Client: The target is a DUF4286 family protein from Actinomycetes: MVDMFTYTVIADFADDQAREDYLTWMRDGHTAKVIELGAAVSGQVARLDDGRVESRYIFPDRATFTAYESGPAIELRAEGARFTVAGKVTLTRHTGEIVFDG

The starting antibody Fv is: VH: EVQLVESGGALVQPGRSLRLSCAASGFTLSDYDMHWVRQAPGKGLEWVSGIFPDTGSKGYADSVKGRFTISRDNAKNSLYLQVNSLRAEDTALYYCVKIEYDVPETGGPVEIIVYWGQGTLVTVSS VL: DIVMTQFPLSLPVTPGEPASISCRSSQSLRFSKDRSFLDWYLQKPGQSPQLLIYLASTRASGVPDRFSGSGSGTDFTLKISRVEAEDVGVYYCMQRRRFHTFGQGTRLEIK

In silico complex, binder last:
Amino acid sequence: MVDMFTYTVIADFADDQAREDYLTWMRDGHTAKVIELGAAVSGQVARLDDGRVESRYIFPDRATFTAYESGPAIELRAEGARFTVAGKVTLTRHTGEIVFDG
Amino acid sequence: EVQLVESGGALVQPGRSLRLSCAASGFTLSDYDMHWVRQAPGKGLEWVSGIFPDTGSKGYADSVKGRFTISRDNAKNSLYLQVNSLRAEDTALYYCVKIEYDVPETGGPVEIIVYWGQGTLVTVSS
Amino acid sequence: DIVMTQFPLSLPVTPGEPASISCRSSQSLRFSKDRSFLDWYLQKPGQSPQLLIYLASTRASGVPDRFSGSGSGTDFTLKISRVEAEDVGVYYCMQRRRFHTFGQGTRLEIK
């Protein structure tokens, strides 16, 4: 995976119901859409021990992620807006270059 | 009122360089997707390059990759396109384009509003 | 890169009659059942392009309802139910799934 690109979304929640609703939405299609529309190599969603949810995607390179961010990501984020507009879910996004495999 | 005013187009010889500018008013340029689209005389539209707000990521069409560089100056609220190693096929009217995406509070489909400048003409001729 | 192919390239029409323009992409532009990353623009003579349809079928603000878009995935159609003189110009489809690519354009003319 060296020279690949990582994209991580950390979701924090107002309550447990918001987390379960978000996870259901992610499982029911959102994660798959990110992978398909972004041409990502893989994606994983994890419950963190502190109650947050981590969505981690690996893209072939920065250019592939940029193409996703400039188009498909806009519509996908709009689909998720009902979570963030209501204040039930707070998202933080991180990107980076993968520099070595362990 | 959104305004986009392009400048910097000229008649130049092949191999030369130009810097195209787009002065924006009525909005904060760095908050929006900004693009360059060109149109050769009598020909169709060709997307050239884009710069995106969050990461400042840049995209280029294959025809210009390595020769053209998009940038912005937030203090001047201006978009630039550095066009190097110009070829005859780069002859075109170059438009500055703003794309506005509006997400309704009710969560409906993203609404799109697109603004075009008047263009600045680059002519590459021996 | 995603290749966009329009047909026909030239479309002479009689005022009051319908017109249909096709656009095909080399890759799927599908976002959902009803939405694809495909927009339509009209460039009238001497003017900058204007957005007509976005996401394959949604009319932009101020666009008359005689314009409609349909299709999903790789095959898309723009229809004008009754062509008017002010509809003359070049119509472009544009994909925005991966950056932007325009079709070659369809020149609509009154015959």

Consultant: Nothing here has been assayed, so structures and binding effects alike are model predictions.

Client: Numbering sequentially along each chain, what does VL p.Phe37Val do?

Consultant: VL Phe37, in CDR-L1, rests against target Leu37, Pro72 and Glu75. With valine, predicted affinity decreases sharply, and no reliable binding pose emerges. A short, branched side chain probably cannot span the surface that the ring covers. The starting design remains the baseline.

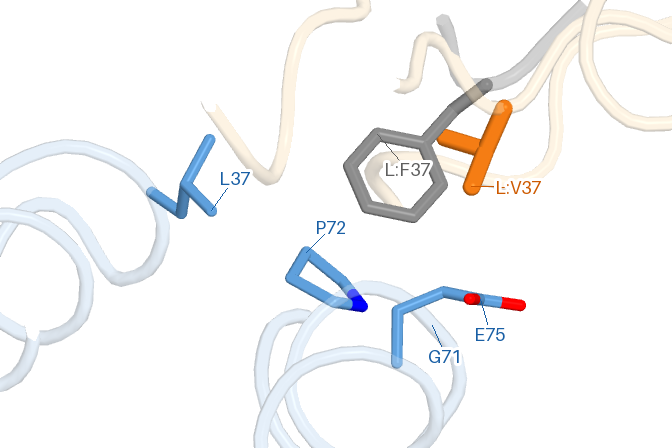
VL p.Phe37Val overlaid on the earlier pose near target Leu37, Gly71, Pro72 and Glu75, with the old side chain gray, the new one orange and target residues blue. In every panel, a dashed line is a polar contact in that particular model; the text follows the consensus of the predictions, so the two can differ.

Client: What about VL p.Phe99Met, in CDR-L3?

Consultant: The phenylalanine lies against target Thr66 and Ala67. Predicted affinity decreases, so it stays. Methionine keeps both contacts and adds a backbone hydrogen bond to target Ser70, but VH Phe52 and VH Ser57 lose touch with Thr66. Despite new contacts elsewhere, a flexible chain may support this patch less well than a rigid ring.

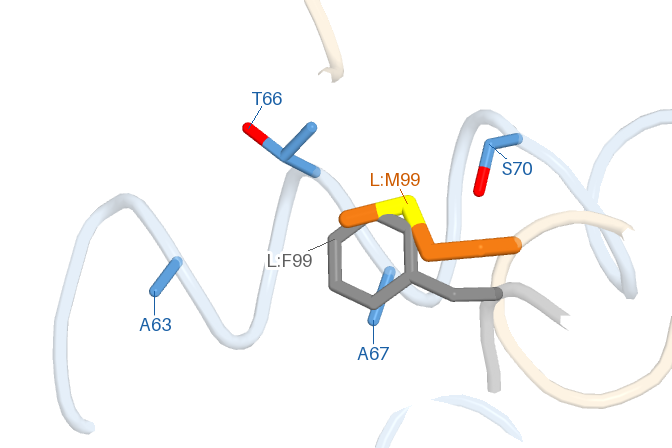
VL p.Phe99Met beside target Ala63, Thr66, Ala67 and Ser70.

Client: And VL p.Arg97Pro, in the same loop?

Consultant: VL Arg97 hydrogen-bonds to the backbone of target Glu36 and Leu37 and also leans on Leu37. The substitution brings a large decrease in predicted affinity and is dropped. The model cannot place this variant with confidence. Proline has little reach and restricts the backbone, so it may both give up the contacts and distort the loop.

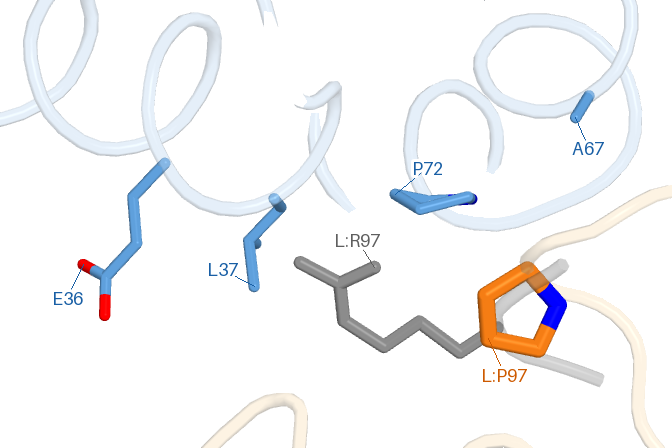
VL p.Arg97Pro with target Glu36, Leu37, Ala67 and Pro72.

Client: How does VH p.Leu29Ile fare?

Consultant: VH Leu29, in CDR-H1, has no consistent contact with the target. Predicted affinity increases, and this design becomes the baseline. Isoleucine makes no steady contact either, and VL Arg97 loses its hydrogen bond to target Leu37, so the contacts do not explain the gain. An indirect effect on loop shape is possible.

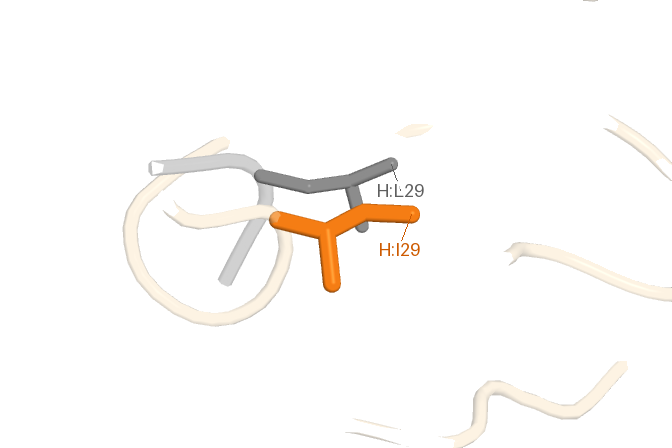
VH p.Leu29Ile, with no target residue near enough to draw.

Client: What happens with VL p.Phe31Lys?

Consultant: This CDR-L1 ring nestles against target Leu37, Glu75, Leu76 and Glu79. Predicted affinity decreases steeply with lysine, leaving the baseline as it is. No dependable pose is found. Although the glutamates might seem to invite a positive charge, the ring's broad nonpolar contact, which includes both leucines, probably matters more.

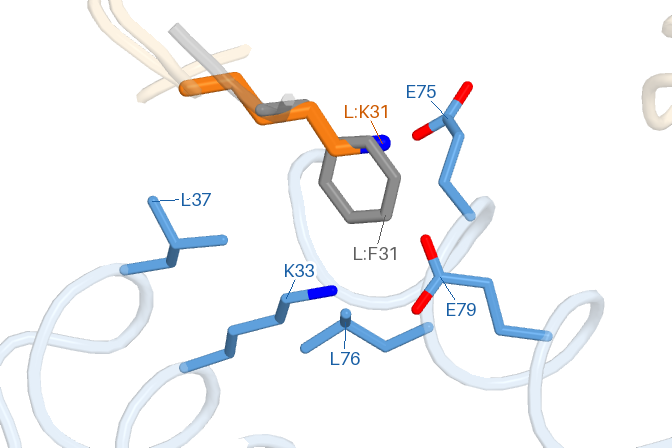
VL p.Phe31Lys among target Lys33, Leu37, Glu75, Leu76 and Glu79.

Client: And VL p.Phe31Tyr?

Consultant: This adds a hydroxyl to the ring that touches those leucines and glutamates. Predicted affinity decreases, and the substitution is set aside. Tyrosine still meets target Leu37 and Glu75 and hydrogen-bonds to Glu79, but the Leu76 contact goes, as does the salt bridge from VL Arg35 to Glu79. New polar contacts, here and elsewhere, apparently fail to make up for that.

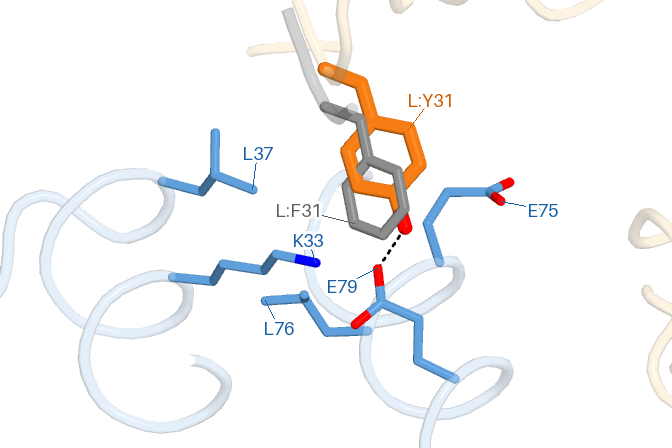
VL p.Phe31Tyr with target Lys33, Leu37, Glu75, Leu76 and Glu79.

Client: What does VL p.Phe31Leu give?

Consultant: It puts a smaller hydrophobic group in place of the ring between target Leu37, Glu75, Leu76 and Glu79. The result is a decrease in predicted affinity, so phenylalanine stays. Leucine reaches only Glu75. Together, the variants suggest that this site wants a side chain that is large, flat and nonpolar.

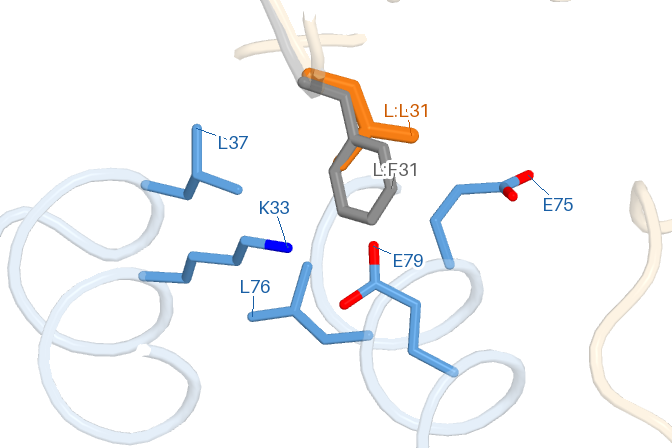
VL p.Phe31Leu near target Lys33, Leu37, Glu75, Leu76 and Glu79.

Client: In CDR-L2, what is the effect of VL p.Leu55Glu?

Consultant: VL Leu55 sits against target Glu75. Predicted affinity decreases, and the baseline holds. The new glutamate still touches Glu75, bringing two negative charges together, and VH Val110 loses its contacts with target Ile74 and Glu75. Repulsion is the likely cause, even though CDR-H2 gains hydrogen bonds to target Glu69.

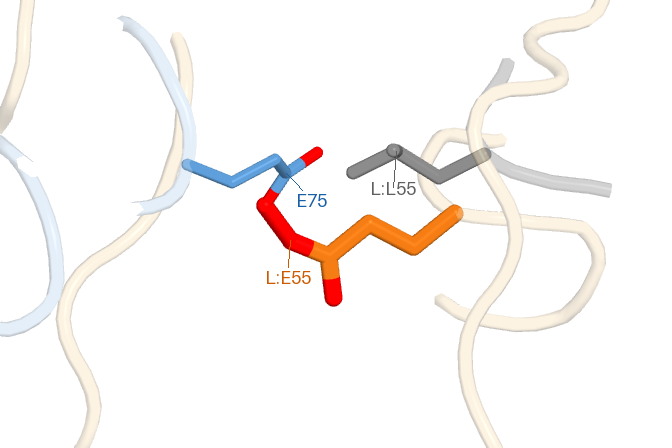
VL p.Leu55Glu next to target Glu75.

Client: How about VH p.Val103Tyr, in CDR-H3?

Consultant: The valine contacts target Ala78. Predicted affinity is essentially unchanged, so the substitution is not carried forward. Tyrosine spreads across target Ile74, Arg77 and Ala78, while VL Phe37 loses its contact with target Leu37 and CDR-L3 rearranges its hydrogen bonds. There seems to be room for a ring, with gains and losses roughly cancelling.

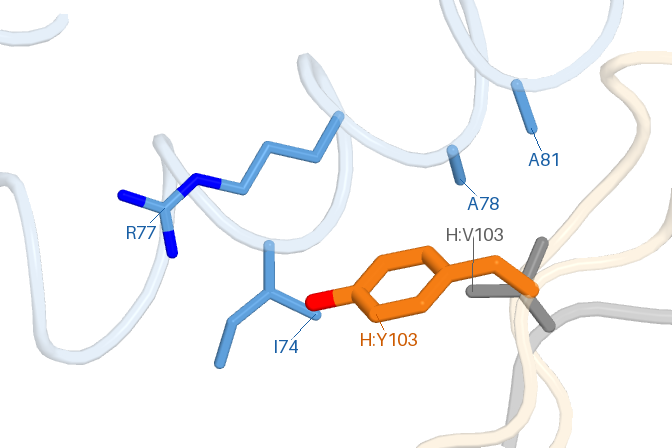
VH p.Val103Tyr beside target Ile74, Arg77, Ala78 and Ala81.

Client: What comes of VL p.Arg97Phe?

Consultant: In the current baseline, VL Arg97 hydrogen-bonds to the backbone of target Glu36 and touches Leu37. Phenylalanine increases predicted affinity and joins VH p.Leu29Ile in the baseline. Its ring lies against target Leu37 and Pro72, a nonpolar pair that plausibly suits it better than arginine. Nearby, VL Arg98 gains a hydrogen bond to the Leu37 backbone, and VL Phe37 trades target Leu37 for Gly71.

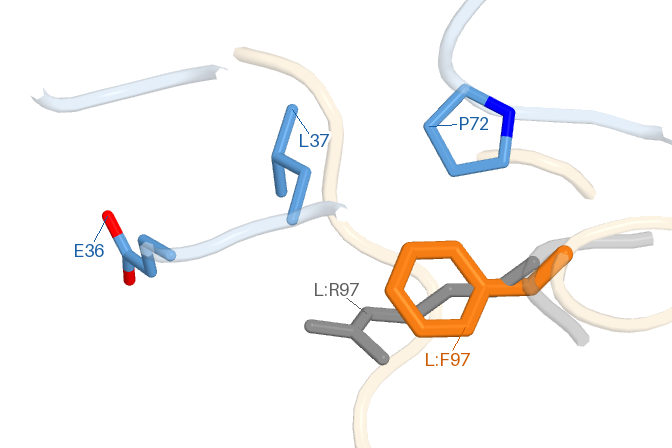
VL p.Arg97Phe with target Glu36, Leu37 and Pro72.

Client: From there, what does VL p.Phe37Arg do?

Consultant: VL Phe37 now covers target Gly71, Pro72 and Glu75. Predicted affinity decreases greatly, and the substitution is discarded. As with valine, no trustworthy pose results. Arginine offers length and a charge complementary to Glu75, but what this spot seems to need is a flat face against the glycine and proline.

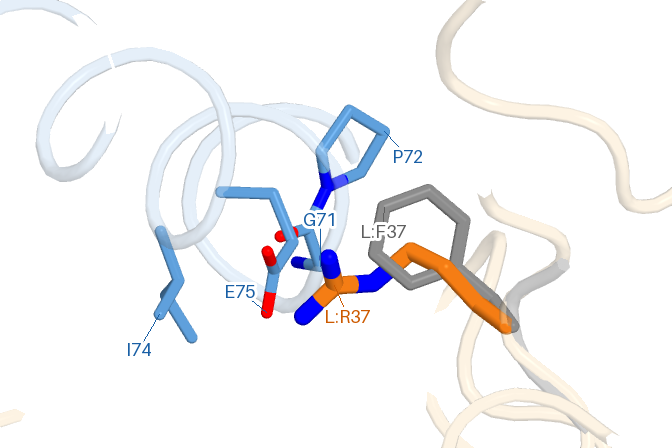
VL p.Phe37Arg overlaid on the earlier pose near target Gly71, Pro72, Ile74 and Glu75.

Client: And VH p.Phe52Ser, in CDR-H2?

Consultant: That ring rests on target Thr66 and Ser70. With serine comes a decrease in predicted affinity, so the baseline stands. Serine hydrogen-bonds to target Glu69 but gives up both of the ring's contacts, and VL Phe37 loses target Gly71. A small polar contact is probably poor payment for the lost coverage.

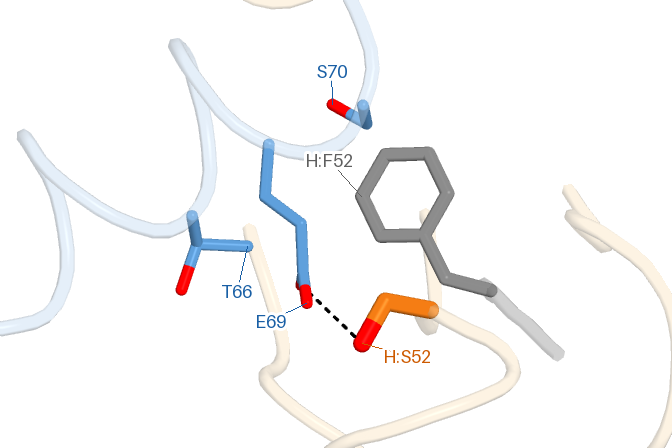
VH p.Phe52Ser beside target Thr66, Glu69 and Ser70.

Client: How does VL p.Leu55His compare?

Consultant: The leucine contacts target Glu75 with a purely nonpolar side chain. Here predicted affinity increases, and the baseline takes on the histidine. It keeps the contact and adds a hydrogen bond to Glu75, which suggests that a donor suits this carboxylate, whereas glutamate likely repels it. VH Gly108 also gains a backbone-to-backbone hydrogen bond with target Ala78, though VH Phe52 loses target Thr66.

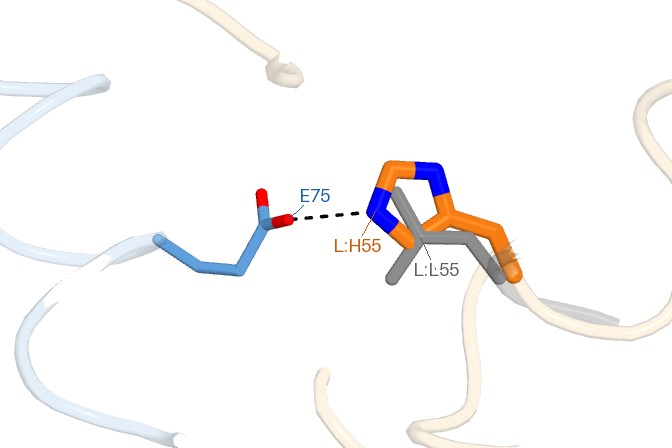
VL p.Leu55His next to target Glu75.

Client: What about VL p.Arg98Ile?

Consultant: VL Arg98, in CDR-L3, hydrogen-bonds to the backbone of target Leu37 and touches Ala67. Predicted affinity decreases, so arginine is retained. Isoleucine preserves the Ala67 contact, but its side chain cannot donate a hydrogen bond, which probably accounts for the loss.

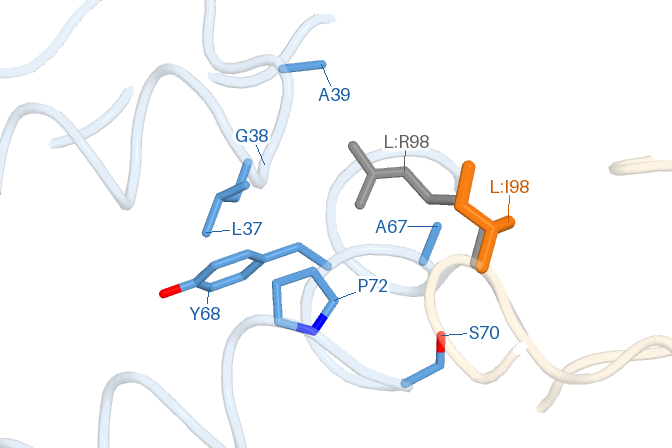
VL p.Arg98Ile amid target Leu37, Gly38, Ala39, Ala67, Tyr68, Ser70 and Pro72.

Client: What does VH p.Pro109Leu do to the prediction?

Consultant: This CDR-H3 proline only grazes target Glu75. Replacing it decreases predicted affinity, and the baseline is unchanged. Leucine finds no lasting contact. Despite some gains elsewhere, VH Gly108 loses its hydrogen bond to target Ala78, VH Glu105 leaves target Val85, and VL Arg35 loses its salt bridge to Glu75. Proline may serve mainly to hold the loop in shape.

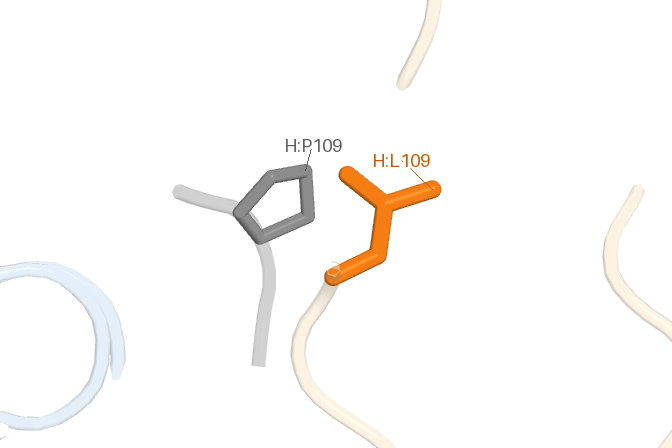
VH p.Pro109Leu, with the old binder overlaid on the new pose and no target residue near enough to draw.

Client: And VL p.Arg98Gly?

Consultant: This removes the side chain that links the target's Leu37 backbone and Ala67. Predicted affinity decreases markedly, so the design goes no further. Glycine just brushes target Ala67 and Ser70, and VH contacts shift, with those to target Thr66, Ala78 and Val85 among the ones affected. Extra loop flexibility may compound the missing hydrogen bond.

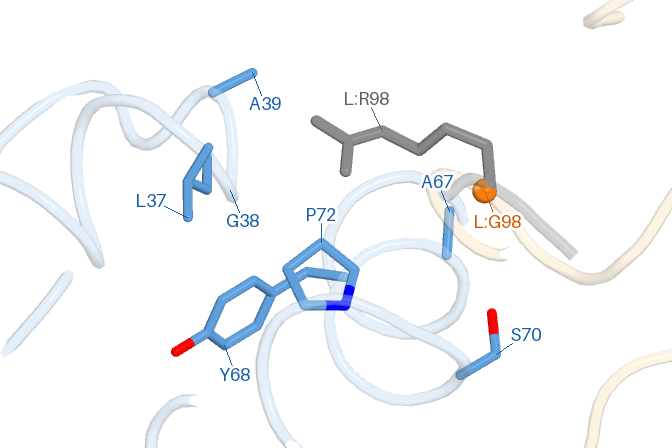
VL p.Arg98Gly near target Leu37, Gly38, Ala39, Ala67, Tyr68, Ser70 and Pro72.

Client: What happens with VL p.Arg98His?

Consultant: A shorter polar side chain replaces the arginine that bonds to target Leu37 and touches Ala67. The decrease in predicted affinity is large, and arginine stays. Histidine keeps Ala67 but makes no bond to the Leu37 backbone, perhaps for lack of reach. The contacts do not explain why it fares worse than isoleucine.

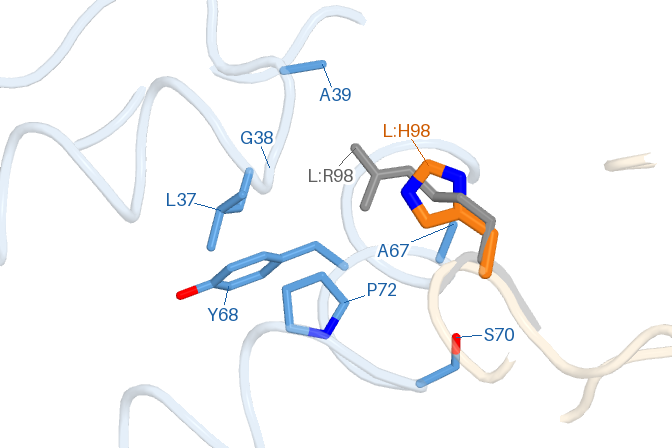
VL p.Arg98His with target Leu37, Gly38, Ala39, Ala67, Tyr68, Ser70 and Pro72.

Client: Which design is best overall?

Consultant: The one carrying VH p.Leu29Ile + VL p.Leu55His + VL p.Arg97Phe. Its predicted affinity increases greatly over the start, and its interface is modelled with confidence.

Its sequence is: VH: EVQLVESGGALVQPGRSLRLSCAASGFTISDYDMHWVRQAPGKGLEWVSGIFPDTGSKGYADSVKGRFTISRDNAKNSLYLQVNSLRAEDTALYYCVKIEYDVPETGGPVEIIVYWGQGTLVTVSS VL: DIVMTQFPLSLPVTPGEPASISCRSSQSLRFSKDRSFLDWYLQKPGQSPQLLIYHASTRASGVPDRFSGSGSGTDFTLKISRVEAEDVGVYYCMQRFRFHTFGQGTRLEIK

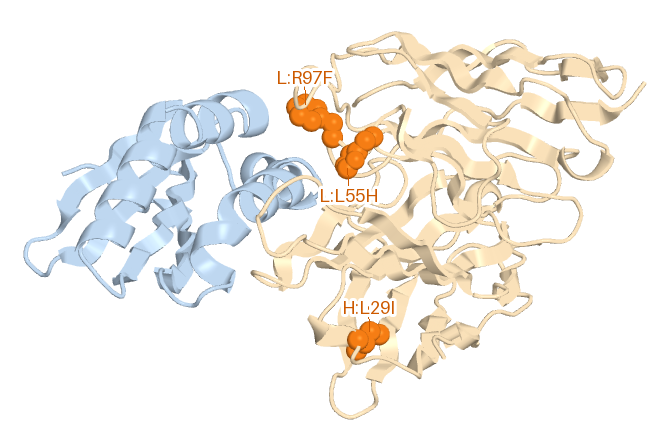
The whole final complex, with the target pale blue, the binder pale orange and side chains that differ from the start as orange spheres.

Client: So what does this target want from a binder?

Consultant: The predictions favor aromatic rings against its largely helical surface. Phenylalanines at VL 31, 37 and 97 together cover target Leu37, Gly71, Pro72, Glu75, Leu76 and Glu79. VL Phe99 covers target Thr66, Ala67 and Ser70, with VH Phe52 also on Ser70.

Around these rings, they favor well-matched polar partners. VL His55 hydrogen-bonds to target Glu75, and VL Arg35 forms salt bridges with Glu75 and Glu79. VL Arg98 reaches the target's Leu37 backbone, a bond none of its replacements makes. In CDR-H2, VH Asp54 pairs with target Arg77, while VH Thr55 and VH Ser57 bond to target Glu69. Proline is preferred at VH 109 and isoleucine at VH 29, probably for indirect reasons, and VH 103 accepts either valine or tyrosine.

They disfavor shrinking the rings or exchanging them for charged or flexible side chains, adding a hydroxyl at VL 31, placing an acid beside target Glu75, and putting proline at VL 97 or glycine at VL 98. A new hydrogen bond looks most useful when the existing packing survives alongside it.